Researcher: The target is a DUF2185 domain-containing protein from the Terrabacteria group: MEINKEWKFNDVENTAVFTTMQVINEDMPILYVSHDEEDGAWQFHHGENINIEDAMIVSLAHMVYLDGTLTQLVDLPLGWIATRKSINDSWKKERK

The starting antibody Fv, numbered sequentially along each chain, is: VH: QVQLQESGAELVRPGASVKLSCKASGYTSTNSWMNWVKQRPGQGLEWIGNIYPGDGDTNYNQKFKDKATLTVDKSSNTAYIQLSSPTSEDSAVYYCTRRTHRNIYWGQGTTLTVSA VL: DIQLTQSPALMSASPGEKVTMTCSASSSEGYLYWYQQKPRSSPKPWIYLTDILDSGVPARFSGSGSGTSYSLTISSMEAEDAATYYCQQYEDSVATFGGGTKLELK

This is the structural model for those sequences.
């Protein structure tokens, strides 16, 4: 299994990011991404009904390894979110 | 484990409407498209269309827009394809296929034979 | 609106030969997948997102590509690799298959 050959995010590979155990352990797709204005953090999760108890912190590289389509969001501005209906749909970007 | 179980082989006369099913088990999310694919004997794969179980939204290949109707029963996790006015051109294997996050699943295929 | 053209439609290779087949896409914005299909079987996922091998796929397989040009390569042909290979692309949940490349053992 391979990470993208060329690293595309401005954030370094080992940047800590938020996700959920459903994405990591339960094969649920990443359908919601935020680039938070408050602290510059990235969140990647499965969408609706997120419980704080399920939150996980992993490296940004780990997320890109799991889903290479996240490189489509390298230019997502601070304070913006991206959502999609399924892993096969285009990202819809909007200000949070 | 995720499985897509398709209905059994069908033999129908021309014009007799037919409805094939694909039941998903082992994965409860409604957040991925269920696709239908046609393959005639000795021929390639043709995408027919898909349906989103969460809201019933559909996309169709224009070639099949007047031939196929896709529906879903969320309570039983079953997707359906109905073929109107079947002809010999509709004799084929019909597959359902679905992507989760890191996996793509295919049903075993349903053989439809339209005979005289 | 995606159209996929696979080349060649039919090819043969002896054991040990390097095999390369191609898939040309009309759009560079989709995700490209490869499937292996043997007679009387459903297609098997083979390569995801251009270059990621499915679990259990032998390491002699690789995928590559960029823009509209993609390829599947077998570094050293084995008898079990004889099959038909299909590329597939999604764009905004609309899917398209290539016409297939049938690979025969020579």
């Amino acid at each position: 299994m391979e990470i993208n050959k060329e690293w595309k995010f401005n954030d370094v590979e080992n940047t800590a990011v938020f996700t959920t155990m459903q994405v990591i352990n339960e094969d649920m797709p990443i359908l919601y991404v935020s680039h938070d204005e408050e602290d510059g953090a990235w969140q990647f999760h499965h969408g609706e009904n997120i419980n704080i108890e399920d939150a996980m912190i992993v490296s940004l590289a780990h997320m890109v390894y799991l889903d290479g389509t996240l490189t489509q969001l390298v230019d997502l501005p601070l304070g913006w979110i991206a959502t999609r209906k399924s892993i096969n749909d285009s990202w819809k970007k909007e200000r949070k | 484990q995720v499985q897509l179980q398709e209905s059994g082989a069908e033999l129908v006369r021309p014009g007799a409407s037919v409805k094939l099913s694909c039941k998903a088990s082992g994965y409860t999310s409604t957040n991925s498209w269920m696709n239908w694919v046609k393959q005639r004997p000795g021929q390639g794969l043709e995408w027919i269309g898909n349906i989103y179980p969460g809201d019933g939204d559909t996309n169709y290949n224009q070639k099949f827009k007047d031939k196929a109707t896709l529906t879903v029963d969320k309570s039983s996790n079953t997707a359906y394809i109905q073929l109107s006015s079947p002809t010999s051109e509709d004799s084929a294997v019909y597959y359902c296929t679905r992507r989760t996050h890191r996996n793509i699943y295919w049903g075993q295929g349903t053989t439809l034979t339209v005979s005289a | 609106d995606i159209q996929l053209t696979q080349s060649p439609a039919l090819m043969s290779a002896s054991p040990g030969e390097k095999v390369t087949m191609t898939c040309s896409a009309s759009s560079s914005e989709g995700y490209l997948y490869w499937y292996q299909q043997k007679p009387r079987s459903s297609p098997k996922p083979w390569i995801y997102l251009t270059d990621i091998l499915d679990s259990g796929v032998p390491a002699r397989f690789s995928g590559s590509g960029s823009g509209t040009s993609y390829s599947l390569t077998i570094s050293s042909m084995e008898a079990e690799d004889a099959a038909t290979y299909y590329c597939q692309q999604y764009e905004d949940s609309v899917a398209t298959f290539g016409g297939g490349t049938k690979l025969e053992l020579k």

Modeller: All structures and binding changes here are computed predictions, not experimental observations.

Researcher: Would heavy S32P/N103D make the binder better?

Modeller: Probably not; it is predicted to be far worse. In the starting design, heavy S32 grazes target S86 and heavy N103 hydrogen-bonds to target D27. The mutant cannot be placed reliably. Aspartate may repel target D27, or proline may distort its loop.

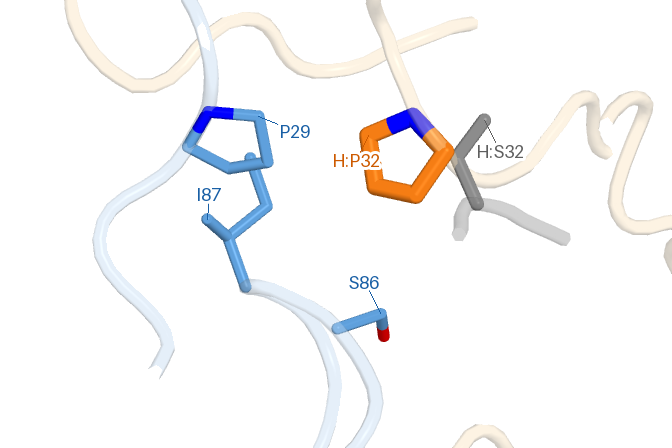
Heavy S32P near target P29, S86 and I87, with the old side chain gray, the new one orange and target residues blue. Only one of the repeated predictions is pictured each time, with dashes for its possible hydrogen bonds; the text follows the consensus of the predictions, so the two can differ.

Researcher: Would light Y90F/S93L disrupt binding?

Modeller: Yes, predicted binding is badly disrupted. Light Y90 normally rests against target N88, while light S93 hydrogen-bonds to target D89 and the backbone of target N88. Both changes remove a hydroxyl, but without a dependable model of the mutant, neither can be singled out.

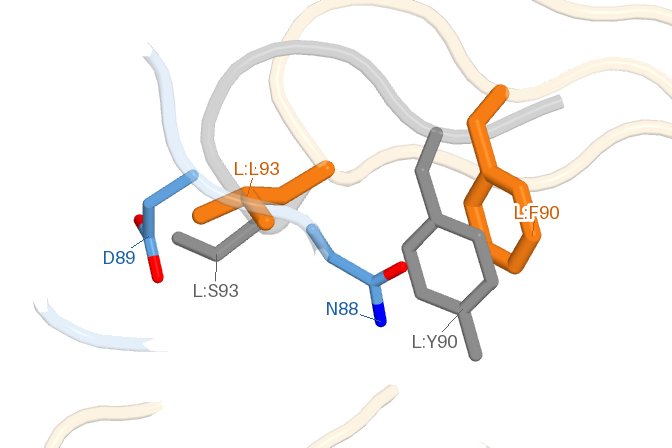
Light Y90F/S93L beside target N88 and D89.

Researcher: What is your verdict on heavy S32T/T100E: a help, a hindrance, or neither?

Modeller: A large predicted hindrance, leaving the binding arrangement uncertain. Heavy T100 hydrogen-bonds to target D27, so glutamate plausibly brings like charges together. The branched threonine at heavy 32 could also contribute.

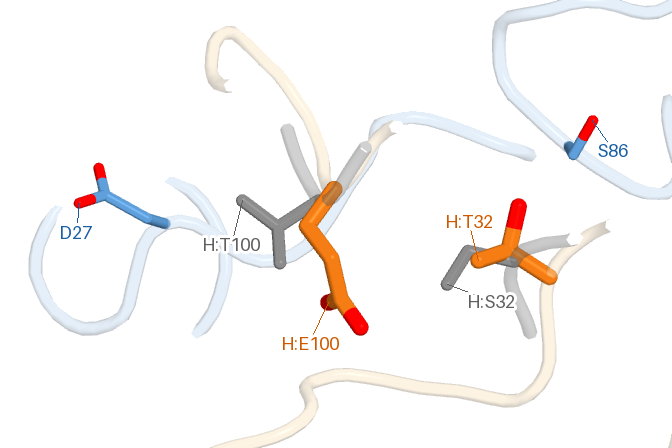
Heavy S32T/T100E with target D27 and S86.

Researcher: With heavy R99F and light E91Y, would the binder hold on more firmly?

Modeller: Yes, far more firmly in the prediction, and this becomes the reference, the design to beat and build on. Light E91 has no stable contact, whereas tyrosine lies against target S90. Heavy R99 leans on target I87; phenylalanine only brushes target I87 and N88. Nearby, heavy H101 trades a hydrogen bond to the target M28 backbone for bonds to target D67 and the target I30 backbone. Replacing two charges with rings may let the loops settle better, though their contributions cannot be separated.

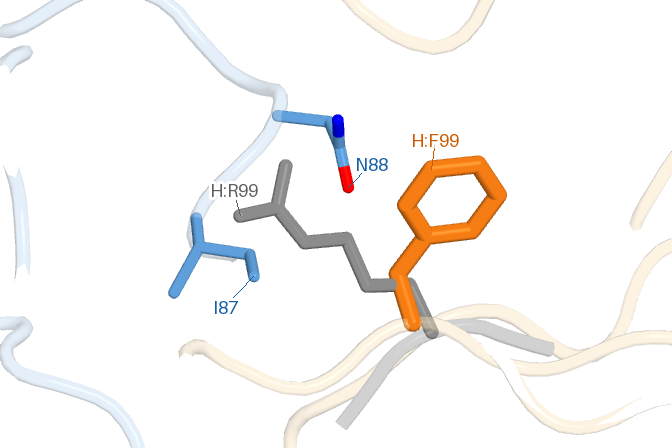
Heavy R99F beside target I87 and N88.

Researcher: Would heavy S29Y with light D92S improve on that?

Modeller: Probably not; the prediction is far worse, with no trustworthy placement. In the reference, heavy S29 skims target M28 and P29, and light D92 hydrogen-bonds to target N88 and S90. Serine removes a like charge near target D89 but may weaken that network, while tyrosine may crowd its site.

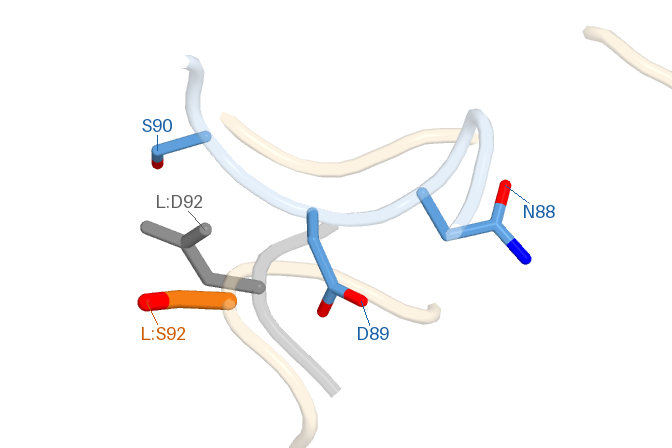
Light D92S with target N88, D89 and S90.

Researcher: Would heavy T100N with light Y31S disrupt binding?

Modeller: Yes, severe disruption is predicted. In the reference, heavy T100 hydrogen-bonds to target D27, and light Y31 contacts target T69 and N88 while bonding to target Q72. The mutant's contacts are uncertain, but serine is probably too short to do the tyrosine's job, and asparagine may fit differently from threonine.

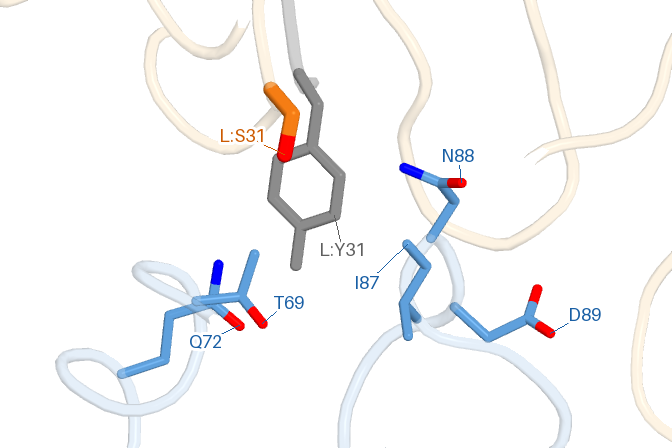
Light Y31S with target T69, Q72 and N88.

Researcher: Is heavy H101K/Y105F a help, a hindrance, or neither?

Modeller: A major hindrance, as modelled. Heavy H101 nestles among target P29, I30, L66, D67 and I87. Lysine instead lies along target D27 and P29 and bonds to the target V23 backbone. Heavy F105 loses the tyrosine's faint touch on target D27, and heavy T100 loses its bond there. This partly hydrophobic pocket seems to suit a compact polar ring better than a flexible charge.

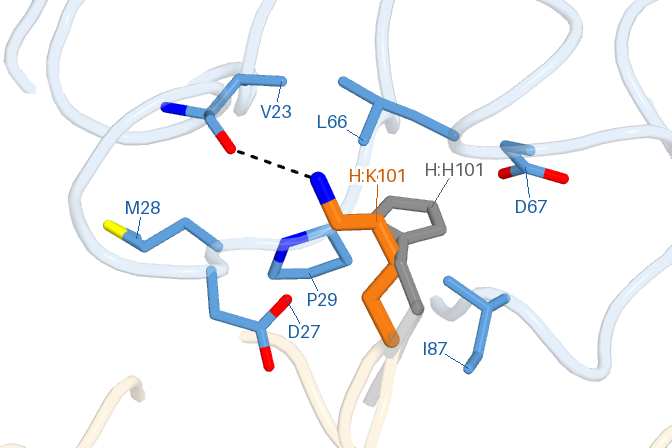
Heavy H101K among target V23, D27, P29, L66, D67 and I87.

Researcher: With light Y91E/D92G, would the hold be firmer?

Modeller: No, it is expected to be far weaker. Restoring glutamate at light 91 loses the packing against target S90. Glycine gives up light D92's hydrogen bonds to target N88 and S90 and merely grazes target D89. Both changes strip contacts from one target loop, which likely explains the decline.

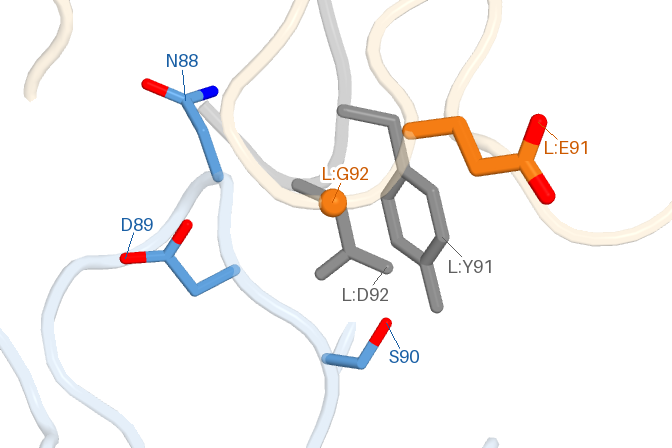
Light Y91E/D92G beside target N88, D89 and S90.

Researcher: Would heavy Y52H with light S93Y make the binder better?

Modeller: Probably not; predicted binding looks about the same, so the reference stays. Histidine keeps heavy Y52's packing against target K85 and the bond to its backbone. Light Y93 replaces serine's side-chain bond to target D89 with packing, while its backbone still bonds there. Each replacement appears to cover much the same role.

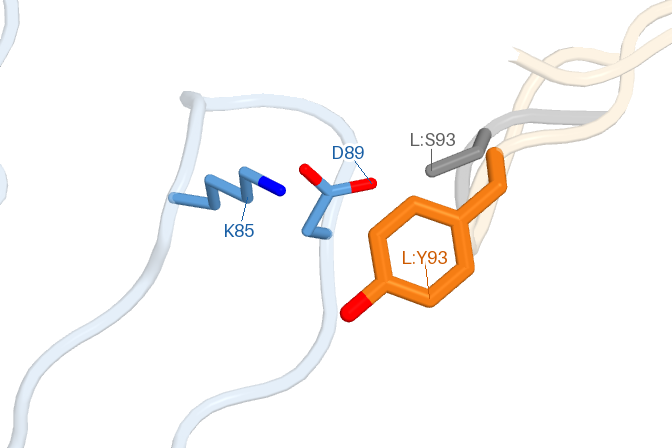
Light S93Y with target K85 and D89.

Researcher: Would heavy N31Y/W33Y disrupt binding?

Modeller: No, it enhances predicted binding, and becomes the reference. Heavy N31 packs only against target L31, but tyrosine also reaches target M28, P29 and H46. Heavy Y33 rests on target S86, giving up tryptophan's contact with target K85 and bonds to target S86 and D89. Heavy R102 also shifts onto target Y65. Covering the largely nonpolar patch may outweigh the losses, although neither change is tested alone.

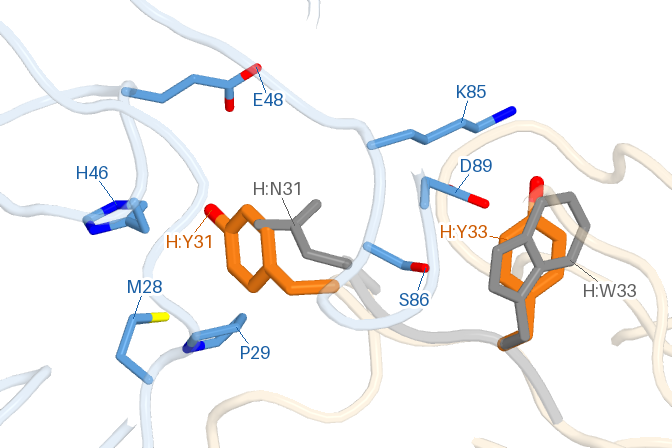
Heavy N31Y/W33Y with target M28, P29, H46, K85, S86 and D89.

Researcher: What is your verdict on heavy I104T with light E29S?

Modeller: A large predicted hindrance. Neither position steadily touches the target before or after, so direct contacts do not explain it. Heavy H101 loses target I30 and heavy Y27 loses target M28, suggesting an indirect effect on loop shape.

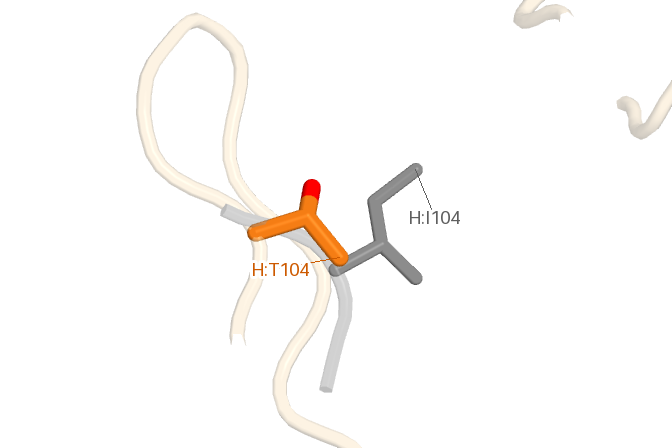
Heavy I104T, with no target residue close enough to draw.

Researcher: Would heavy G54K/F99T grip the target more firmly?

Modeller: No, far less firmly, by the prediction. Lysine adds a salt bridge to target E48 where glycine has no lasting contact, and heavy 99 switches from target N88 to I87. However, light Y33 loses its bond to target N88, and light Y91 leaves target S90. The new salt bridge apparently cannot offset the wider rearrangement.

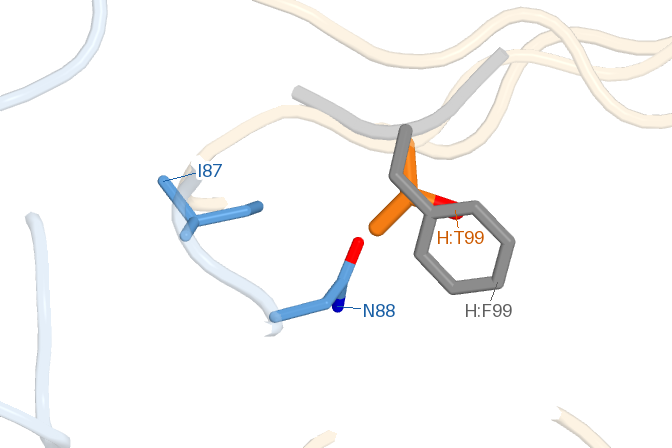
Heavy F99T near target I87 and N88.

Researcher: Would heavy D57Y/R102W be an improvement?

Modeller: Probably not; it is computed to be far worse, and no reliable complex emerges. In the reference, heavy D57 forms a salt bridge with target K85, while heavy R102 hydrogen-bonds to target Y65 and lies against target L66. Tyrosine cannot supply that charge, and rigid tryptophan probably cannot reproduce arginine's bonds.

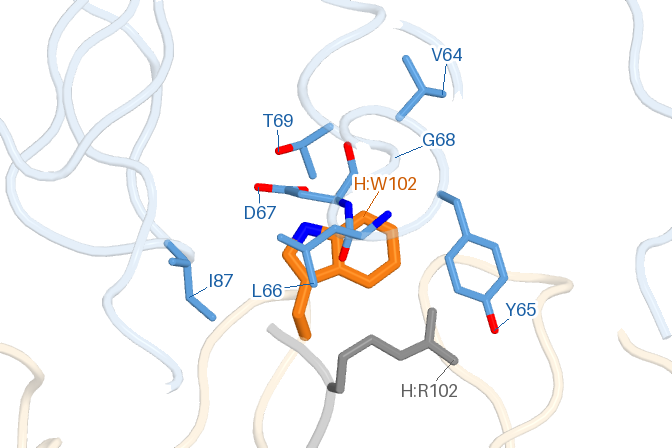
Heavy R102W, laid onto the reference's pose, near target Y65, L66 and D67.

Researcher: Would heavy F99T with light Y91E disrupt binding?

Modeller: Yes, modelled binding falls sharply. Heavy 99 again moves from target N88 to I87, and light 91 exchanges packing against target S90 for a glancing touch on target N88. Heavy H101 also loses target I30. Every mutant removing either ring fares far worse, suggesting they matter, though each carries a second change.

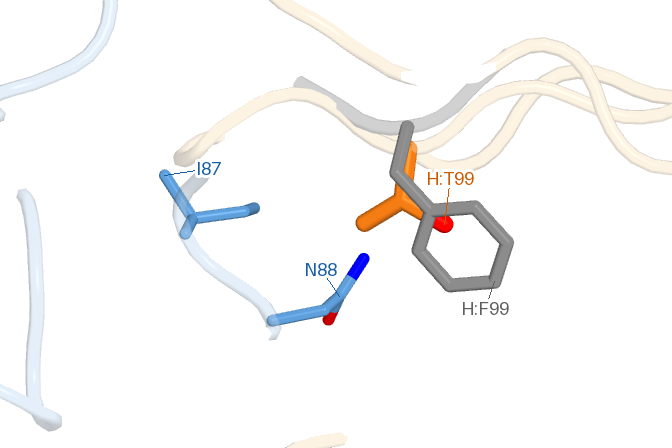
Heavy F99T alongside target I87 and N88.

Researcher: Does heavy R102T/Y105V help, hinder, or neither?

Modeller: It greatly hinders predicted binding. Threonine loses arginine's bonds and packing with target Y65 and scarcely reaches target L66. Valine loses a slight contact with target D27, and heavy H101 lets go of target D67 and I87. The shorter side chains probably lack the necessary reach.

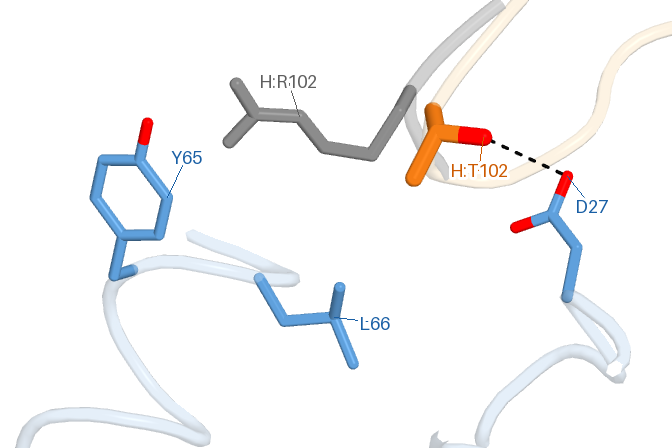
Heavy R102T with target D27, Y65 and L66.

Researcher: Which design is best overall?

Modeller: The one carrying heavy N31Y/W33Y/R99F and light E91Y, predicted to be far better than the start, with a confidently modelled interface: VH: QVQLQESGAELVRPGASVKLSCKASGYTSTYSYMNWVKQRPGQGLEWIGNIYPGDGDTNYNQKFKDKATLTVDKSSNTAYIQLSSPTSEDSAVYYCTRFTHRNIYWGQGTTLTVSA VL: DIQLTQSPALMSASPGEKVTMTCSASSSEGYLYWYQQKPRSSPKPWIYLTDILDSGVPARFSGSGSGTSYSLTISSMEAEDAATYYCQQYYDSVATFGGGTKLELK

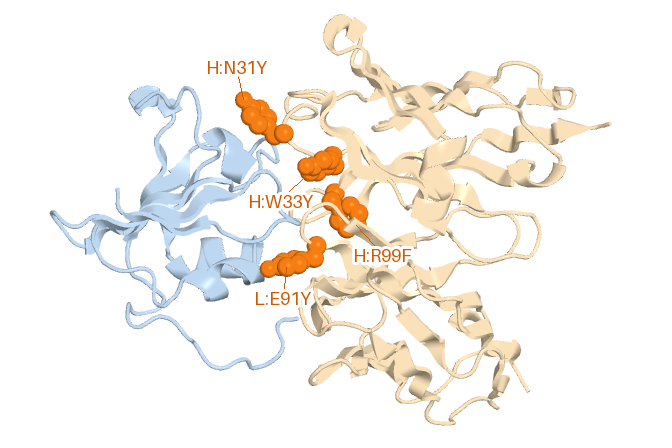
The final complex, with the target pale blue, the binder pale orange and side chains differing from the start as orange spheres.

Researcher: What does this target want from a binder?

Modeller: The predictions favor aromatic rings at heavy 31, over target M28, P29 and L31, at heavy 99, against target N88, and at light 91, against target S90. They favor keeping heavy H101 in its pocket, long heavy R102 at target Y65, and light Y31 at target T69 and Q72.

Polar contacts complete the interface: heavy D55 and D57 pair with target K85, heavy T100 bonds to target D27, and light D92 bonds to target N88 and S90. Heavy 52 and light 93 appear more tolerant.

The predictions argue against acids near target D27, shortening side chains that span several contacts, and assuming that positions without contacts are free to change. Since all changes come in pairs, these individual preferences remain inferences.